Side-chain swaps in a minibinder against an ester cyclase

The target was an ester cyclase from Verrucomicrobiaceae, possibly a single domain of it, and the binder was a 63-residue helical miniprotein. All structures and binding outcomes described here were computed, and none was measured.

Target sequence: MSDSVLSPEEVGRLWFERMWDRREIHLIRELLHENAVGHLEGGERVVGHDAFESFQEEFVEAIPDIRLKINKLLAGDTDVCIHWNATGTHSGAGFGCNATGCELCFQGVTWLRVENGKITEGWDFWNMDRLMRKMSGDAVGV

Starting binder: MKFKSVSSFKRALKRFAKRVLKGDEELKEEYIEAAKKALKGDEKETYKIFLEAVEELFKEKKQ

Predicted structure:
């Protein structure tokens, strides 16, 4: 029997293991509240379904083979905190950068606020600046 | 923002996580940037400490 309302733990697992890792992008509209706010690394805000779909699409354009894996998940009553790692190859042109062919490995923490089975707000804690520098060809000791 | 010790860094992350959990004031970009800067200094240990702080907070709330 399925529950009618997903728990924060269930939402977090679907978000990373299915939506991001398996490209089940229909889950963006199913798991995000229509006014959900994402606080990306660097202070940028992504609000709502269309903006998140565009953000996800640009990531996959840059790293078409990206795989995400949950290292540790901590769930509370209304929140879930996920430590993840990602791997892939910079083989596409997303984010306005030419593909470099670099193999990428990076990790981070994402905090999701979940209300009534939907993500209402999220925060990313990872070194996006280092990743972007590597994809742009600026990084020393790639 | 600079941190004098691992203990002060862990305390700052715990304070940040408490604000998120309570939802009684929006996260300020200053705190988000400070946490991100701290995570860049020693990524492996920093993630471990962050998760330990969150786990402690989740246990406190359930009590």
């Amino acid at each position: 029997m399925s529950d009618s309302v997903l728990s924060p733990e269930e939402v977090g697992r679907l978000w990373f293991e299915r939506m991001w890792d398996r490209r089940e992008i229909h889950l963006i509209r199913e798991l995000l509240h229509e006014n959900a706010v994402g606080h990306l690394e660097g202070g940028e805000r992504v609000v709502g379904h269309d903006a998140f779909e565009s953000f996800q699409e640009e990531f996959v354009e840059a790293i078409p083979d990206i795989r995400l894996k949950i290292n540790k998940l901590l769930a509370g009553d209304t929140d879930v905190c996920i430590h993840w790692n990602a791997t892939g190859t910079h083989s596409g042109a997303g984010f306005g950068c030419n593909a470099t062919g670099c193999e990428l490995c990076f990790q981070g923490v994402t905090w999701l606020r979940v209300e009534n089975g939907k993500i209402t707000e999220g925060w990313d804690f990872w070194n996006m600046d280092r990743l972007m520098r590597k994809m742009s060809g600026d990084a020393v000791g790639v | 923002m600079k941190f004098k010790s691992v203990s002060s860094f862990k305390r700052a992350l715990k304070r940040f996580a408490k604000r998120v959990l309570k939802g009684d004031e929006e996260l300020k970009e200053e705190y988000i940037e400070a946490a991100k800067k701290a995570l860049k200094g020693d990524e492996k240990e920093t993630y471990k400490i962050f998760l330990e702080a969150v786990e402690e907070l989740f246990k406190e709330k359930k009590q």

The starting binder lay against a surface made largely of strands. On its first helix, F16, A17, V20 and L21 gathered around target W111, W123 and F125. Its second helix touched target F125, E41 and N127. Its third helix laid Y47, F50, L51 and V54 across target L74, C81, H83 and V109, while binder E43 and E55 formed salt bridges with target R130 and K72, respectively. Just beyond that helix, binder F58 sat between target L74 and W111.

Each design below was built from, and compared with, the best one so far, called the incumbent. Swaps always name binder residues.

1. A17F+Y47I gave a better predicted binder, which became the incumbent. F17 kept the alanine's contact with target W111, offering it a much larger nonpolar face. I47 stayed against target H83, Q107 and V109 but gave up G108 and the tyrosine's hydrogen bond to the Q107 backbone. Binder E43 gained a hydrogen bond to target Q107, perhaps compensating. Neither swap could be credited alone from this design.

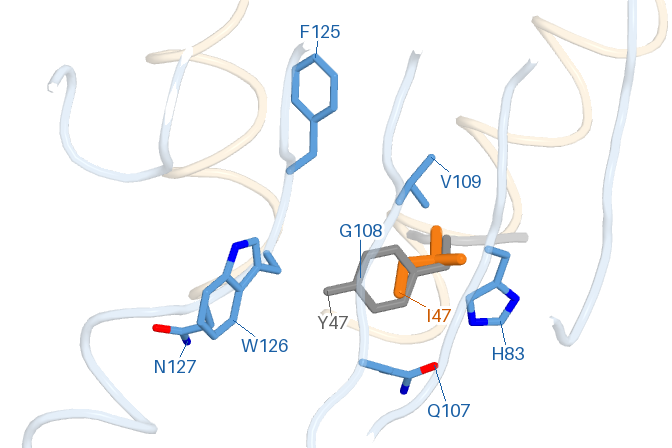
Y47I beside target H83, Q107, G108 and V109, with the old side chain gray, the new one orange and target residues blue. The close-ups each come from a single predicted structure, whose polar contacts are dashed; the text follows the consensus of the predictions, so the two can differ.

2. L21I+L39F+V54A+E55S was predicted to be helpful and was carried forward. F39 added target V109 to the leucine's partners, F125 and W126, while I21 stayed with target D79 and W111. The smaller A54 let go of target L74, and S55 forfeited the salt bridge to target K72. Fuller hydrophobic packing at position 39 may have outweighed these losses, though that swap was not isolated.

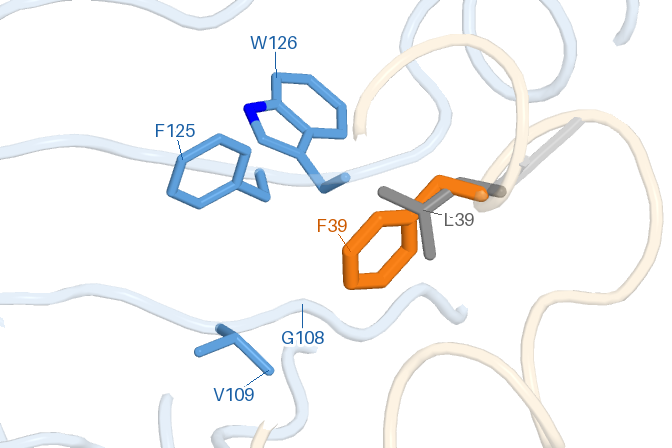
L39F among target G108, V109, F125 and W126.

3. F17L made a poorer predicted binder, so the incumbent stood. The phenylalanine had by now spanned target W111 and F125, whereas leucine reached only W111. Both side chains are hydrophobic, which suggested that the ring's size and flat shape mattered among these aromatic neighbours.

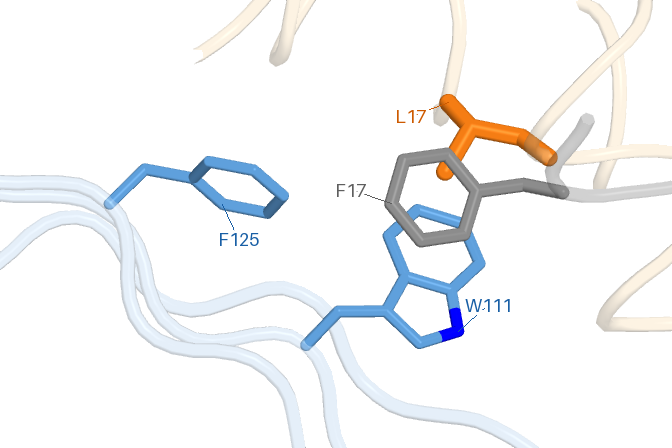
F17L next to target W111 and F125.

4. D24E+K36W was a better predicted binder and took over as incumbent. K36 had engaged only target E41. W36 stretched along target E41, G42 and G43, touched F125 and hydrogen-bonded to the D124 backbone. Glycines leave backbone exposed for a flat ring to cover, and tryptophan also carries a hydrogen-bond donor. Position 24 had no lasting target contact before or after, making K36W the likelier cause.

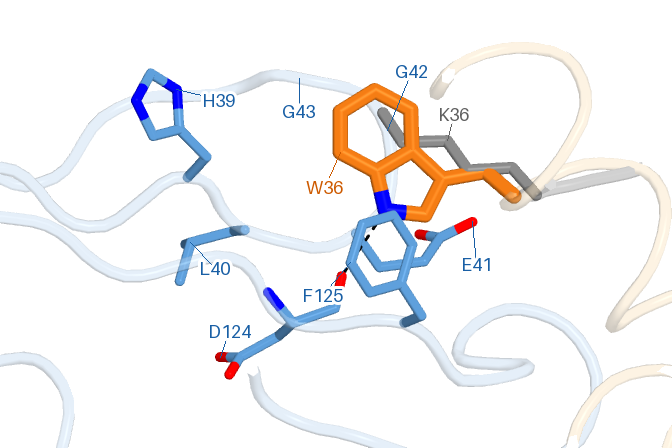
K36W with the target stretch from H39 to G43, plus D124 and F125.

5. V20L+I47M was predicted to be very harmful and was dropped. L20 kept the backbone hydrogen bond to target R113 but shifted its packing from R113 to W111. M47 retained the isoleucine's partners and added target G108. Elsewhere, binder F17 and I32 lost target F125, and binder E43 traded its hydrogen bond from target Q107 to N127. The longer side chains may have disturbed their neighbours' fit.

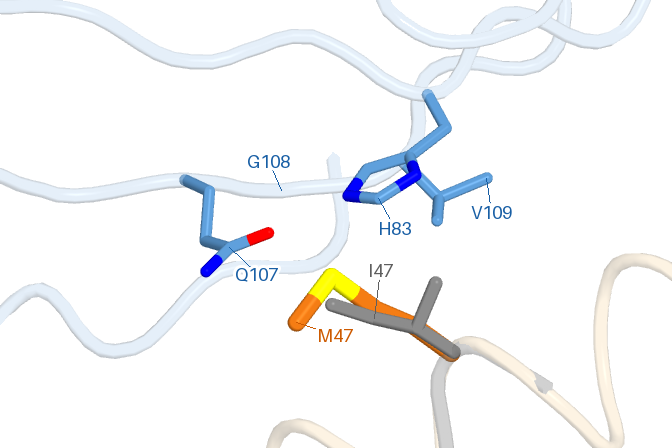
I47M against target H83, Q107, G108 and V109.

6. F17L, now tried with W36 present, again gave a poorer predicted binder and was not kept. In this incumbent F17 touched target W111, W123 and F125, and leucine held only W111. The same result in a second background strengthened the case for a ring that spans this aromatic patch.

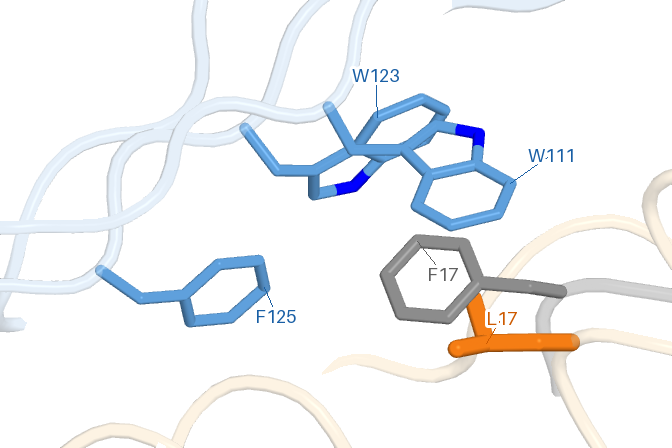
F17L with target W111, W123 and F125.

7. L51R produced a far poorer predicted binder, leaving the incumbent in place. L51 had rested against target K72, L74 and H83, and the variant could not be placed reliably on the target. Arginine probably fitted badly because it brought a long, positive side chain into a partly nonpolar site beside a lysine.

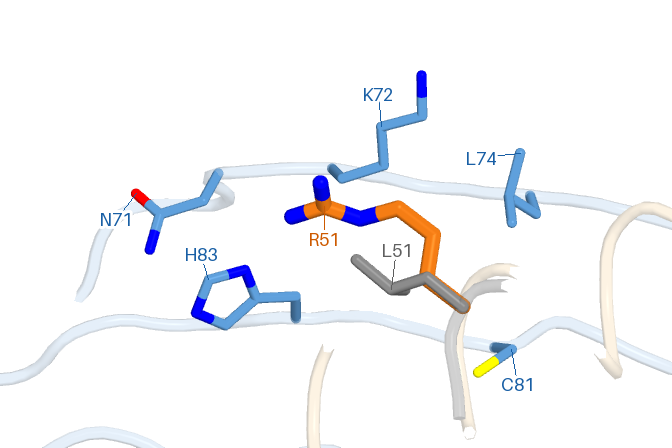
L51R laid onto the earlier design's pose, near target K72, L74, C81 and H83.

8. E29K+I32L+F50E+F58W was predicted to be strongly harmful and was discarded. No dependable complex emerged, so only the old contacts offered clues. E29 had merely grazed target H39, I32 had touched target F125, and F58 had lain between target L74 and W111. F50E was a natural suspect, since it put a charge where a ring had covered target V109 and F125, but the other swaps may have contributed.

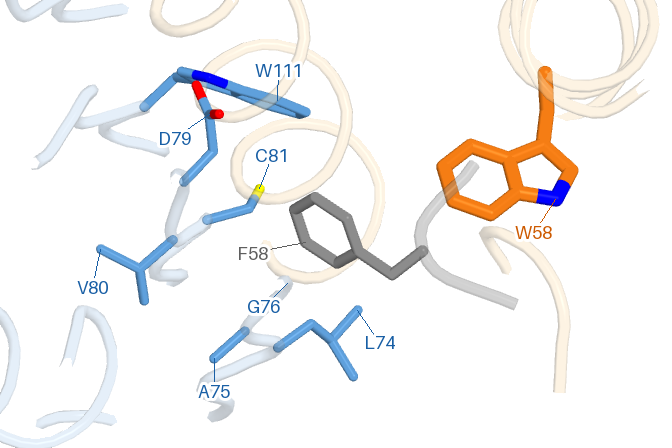
F58W superimposed on the earlier design's pose, with target L74, A75, G76, D79 and W111.

9. F39K+K40E was a much poorer predicted binder and was set aside. Its position on the target was uncertain. Lysine replaced a ring that had sat among target V109, F125 and W126, while K40E reversed a charge that had paired with target E41 and D129. Either burying a charge or placing an acid beside acids could have explained the result.

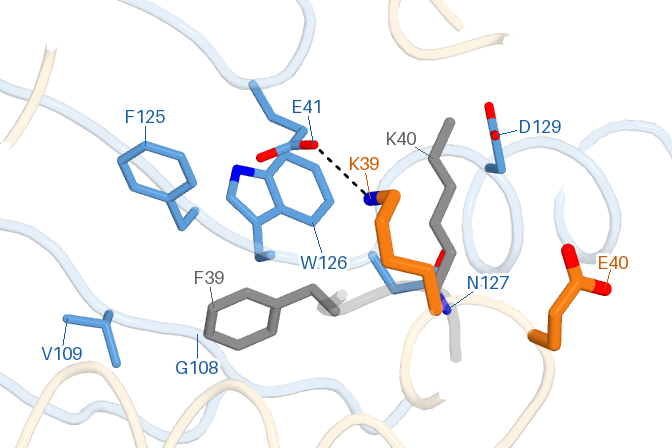
F39K and K40E with target E41, V109, F125, W126, N127 and D129.

10. E43Q+F50N was predicted to do substantial harm, and the incumbent remained. The prediction settled on no trustworthy arrangement. Glutamine could in principle keep E43's hydrogen bond to target Q107, but not its salt bridge to target R130. Asparagine, small and polar, was probably a poor substitute for F50 over target V109 and F125.

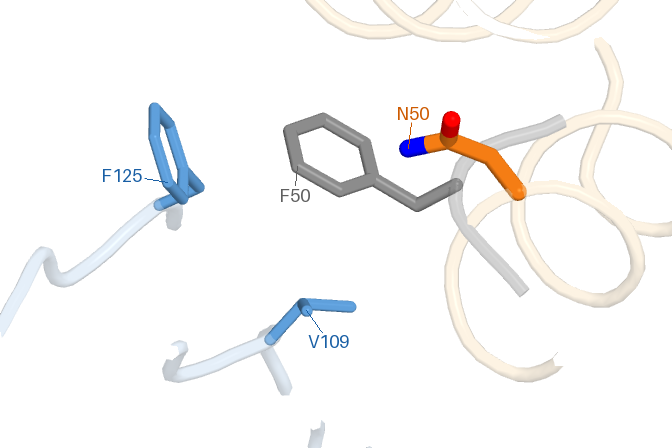
F50N overlaid on the earlier design's pose, beside target V109 and F125.

11. V20R+K40H yielded a poorer predicted binder and was not adopted. R20 gained a salt bridge to target E121 but brought its positive charge close to target R113, against which valine had packed. H40 hydrogen-bonded to target E41 and N127 in place of the lysine's salt bridges to E41 and D129. Repulsion and lost charge pairs plausibly cost more than the new bonds returned.

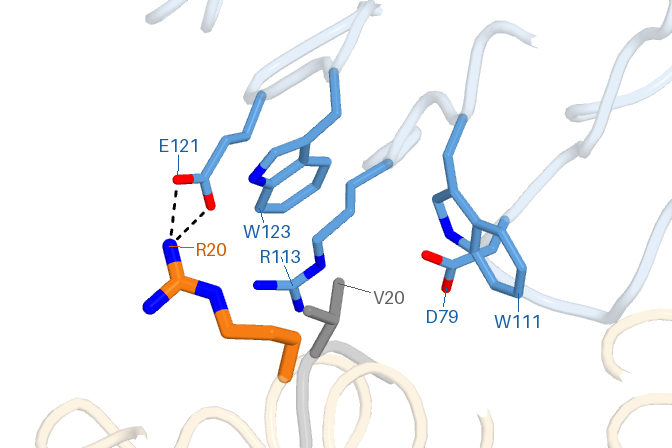
V20R among target D79, W111, R113, E121 and W123.

12. L27M+F58S was predicted to be harmful, so neither swap was kept. M27 settled against target W111 and W123, where leucine had only brushed W123. S58, however, just skimmed target L74 and A75, abandoning the ring's broad contact that had extended to G76, D79 and W111. Binder V20 also lost its backbone hydrogen bond to target R113. The vacated site at position 58 seemed the likelier cost.

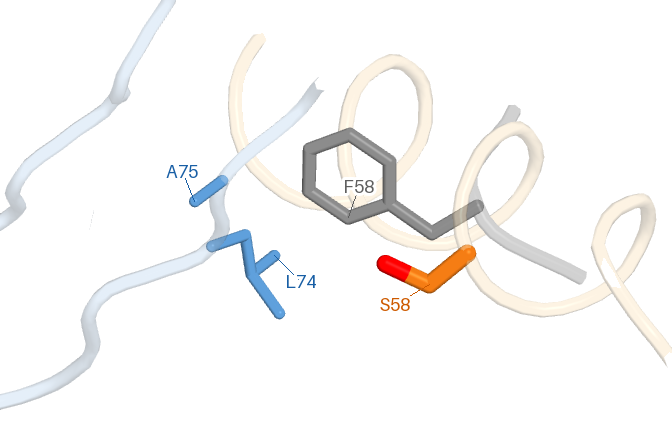
F58S near target L74 and A75, with the old binder laid onto the new pose.

13. F58L gave a better predicted binder and became the incumbent. Leucine kept target L74, A75 and W111, released G76 and D79, and picked up V80. Nearby, binder K59 formed a backbone-to-backbone hydrogen bond with target A75, and binder E60 and K61 met target K72 and E9, although binder L51 lost target K72 and L74. A smaller but still hydrophobic residue apparently let the binder's tail lie closer.

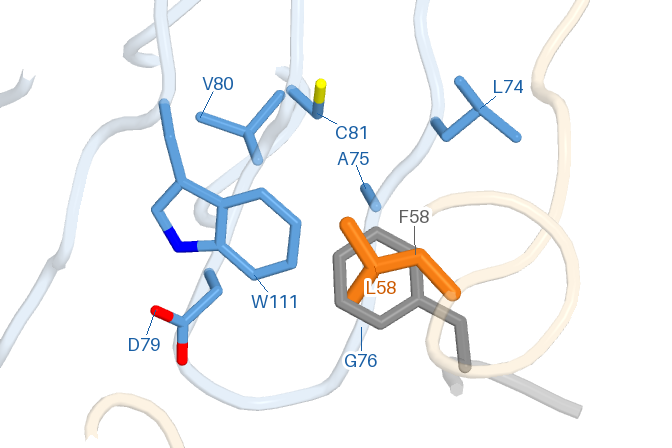
F58L with target L74, A75, G76, D79, V80 and W111.

14. V20S+S55E was predicted to be very harmful and was rejected. S20 hydrogen-bonded to target R113 but lacked valine's packing against R113 and W123. E55 leaned on target L74 without recovering its original salt bridge. The tail also loosened, with binder K59 losing its bond to target A75 and binder E60 leaving target K72. Losses at either site could have been responsible.

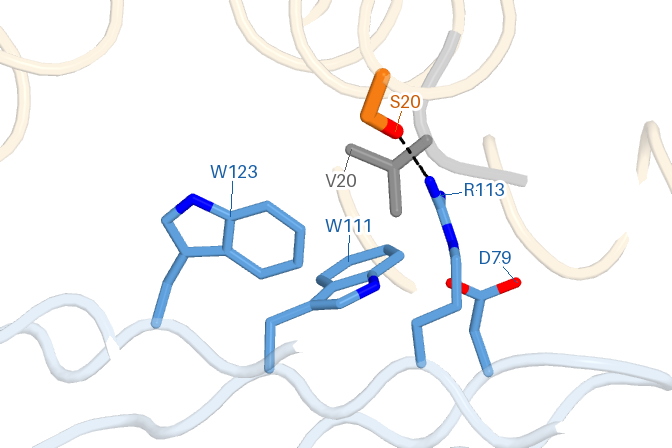
V20S beside target D79, W111, R113 and W123.

15. A far poorer predicted binder came from F17Q+A35G+F39K+S55E, and the incumbent stayed. No reliable binding geometry was found. Binder F17, A35 and F39 had all touched target F125, so the swaps probably stripped much of its nonpolar cover. Glycine may also have destabilised the second helix.

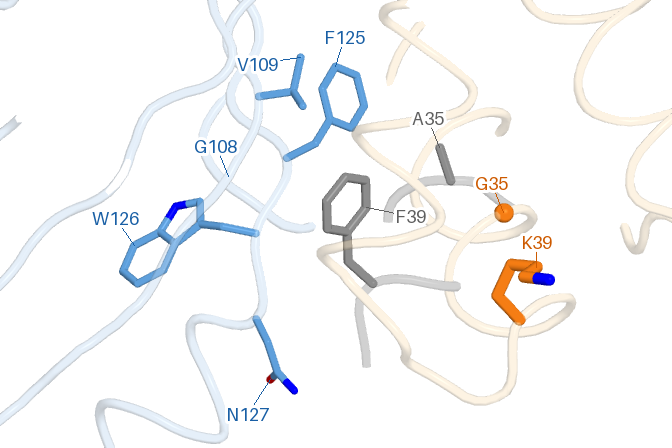
F39K and A35G placed on the earlier design's pose, with target V109, F125, W126 and N127.

16. V20S+F39K was a much poorer predicted binder and went no further. Its placement was too uncertain to read new contacts. Both swaps replaced hydrophobic residues, valine against target W123 and phenylalanine against target V109, F125 and W126. As in designs 9 and 15, F39K coincided with the loss of a defined complex, which implicated it without isolating it.

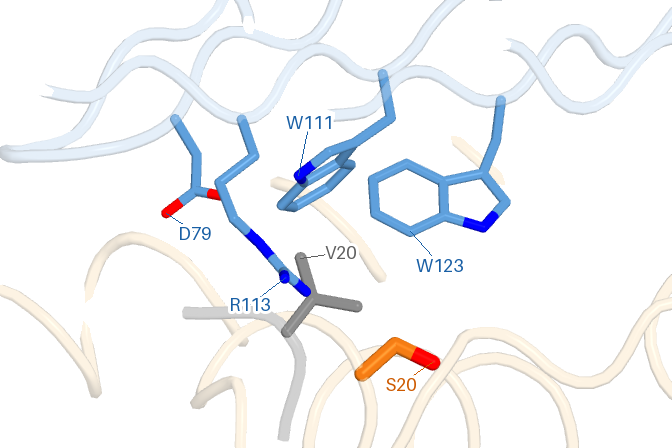
V20S shown with target D79, W111, R113 and W123.

17. V20S+E30D was predicted to be strongly harmful and was not retained. Position 30 made no persistent target contact with either acid. S20 kept the backbone hydrogen bond to target R113 and added hydrogen bonds to D79 and W111, but lost valine's packing against R113 and W123. Those polar bonds apparently did not replace the nonpolar fit, though aspartate's weaker helix preference may also have mattered.

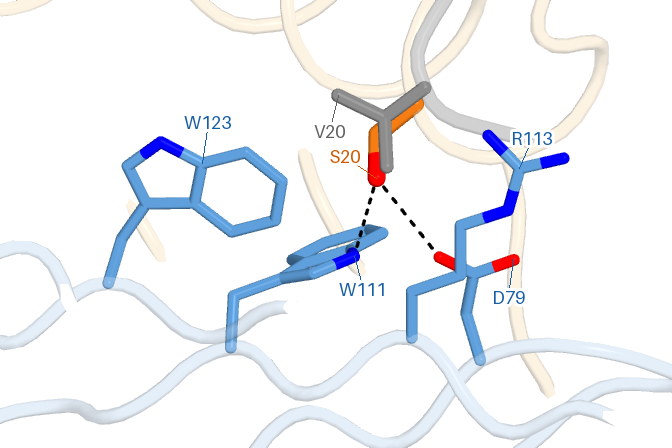
V20S amid target D79, W111, R113 and W123.

18. F16Y+F50M+K59R+Q63L made a far poorer predicted binder and was dropped. Y16 left target W123, M50 kept target V109 but lost C81 and F125, and R59 lacked the backbone bond to target A75. L63 reached target W111, whereas glutamine had lightly touched target R13. Because the binder shifted on the target, the losses could not be assigned to any one swap.

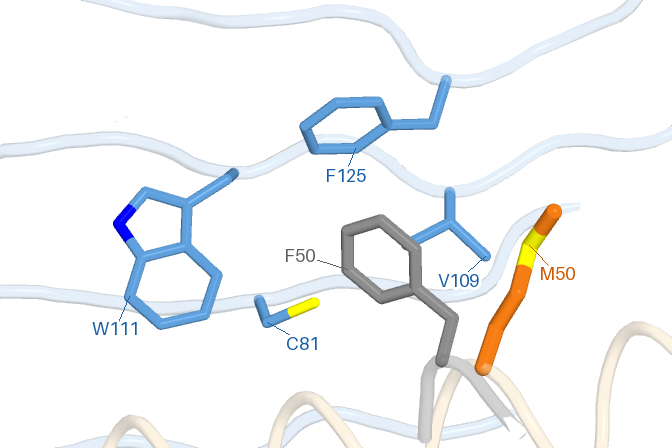
F50M with target C81, V109, W111 and F125.

The best overall was design 13, a far better predicted binder than the start, with a confidently modelled interface. It carried A17F+L21I+D24E+K36W+L39F+Y47I+V54A+E55S+F58L.

Final binder: MKFKSVSSFKRALKRFFKRVIKGEEELKEEYIEAAWKAFKGDEKETIKIFLEAASELLKEKKQ

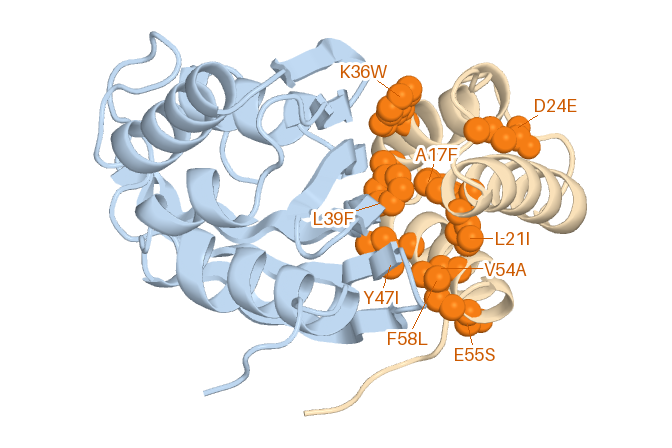
The whole final complex, with the target pale blue, the binder pale orange and side chains that differ from the start as orange spheres.

For this target, the predictions favored well-fitted nonpolar cover over V109, W111, W123 and F125. The binder supplied it with phenylalanines at 17, 39 and 50, a compact valine at 20, and a tryptophan at 36 that also bonded to target backbone. Toward target L74, C81 and H83, they favored medium aliphatic side chains at binder positions 47, 51 and 58, with the tail running along target L73 and A75. Single swaps supported F17, L51 and L58, while the other preferences were inferred from combinations.

At the rim, the favored designs kept binder K40 and E43 opposite target E41 and R130. The predictions argued against charged or small polar residues at binder positions 20, 39 and 50, arginine at 51, serine at 58, and leucine in place of the ring at 17. They gave little support for trading this nonpolar packing for extra hydrogen bonds or salt bridges.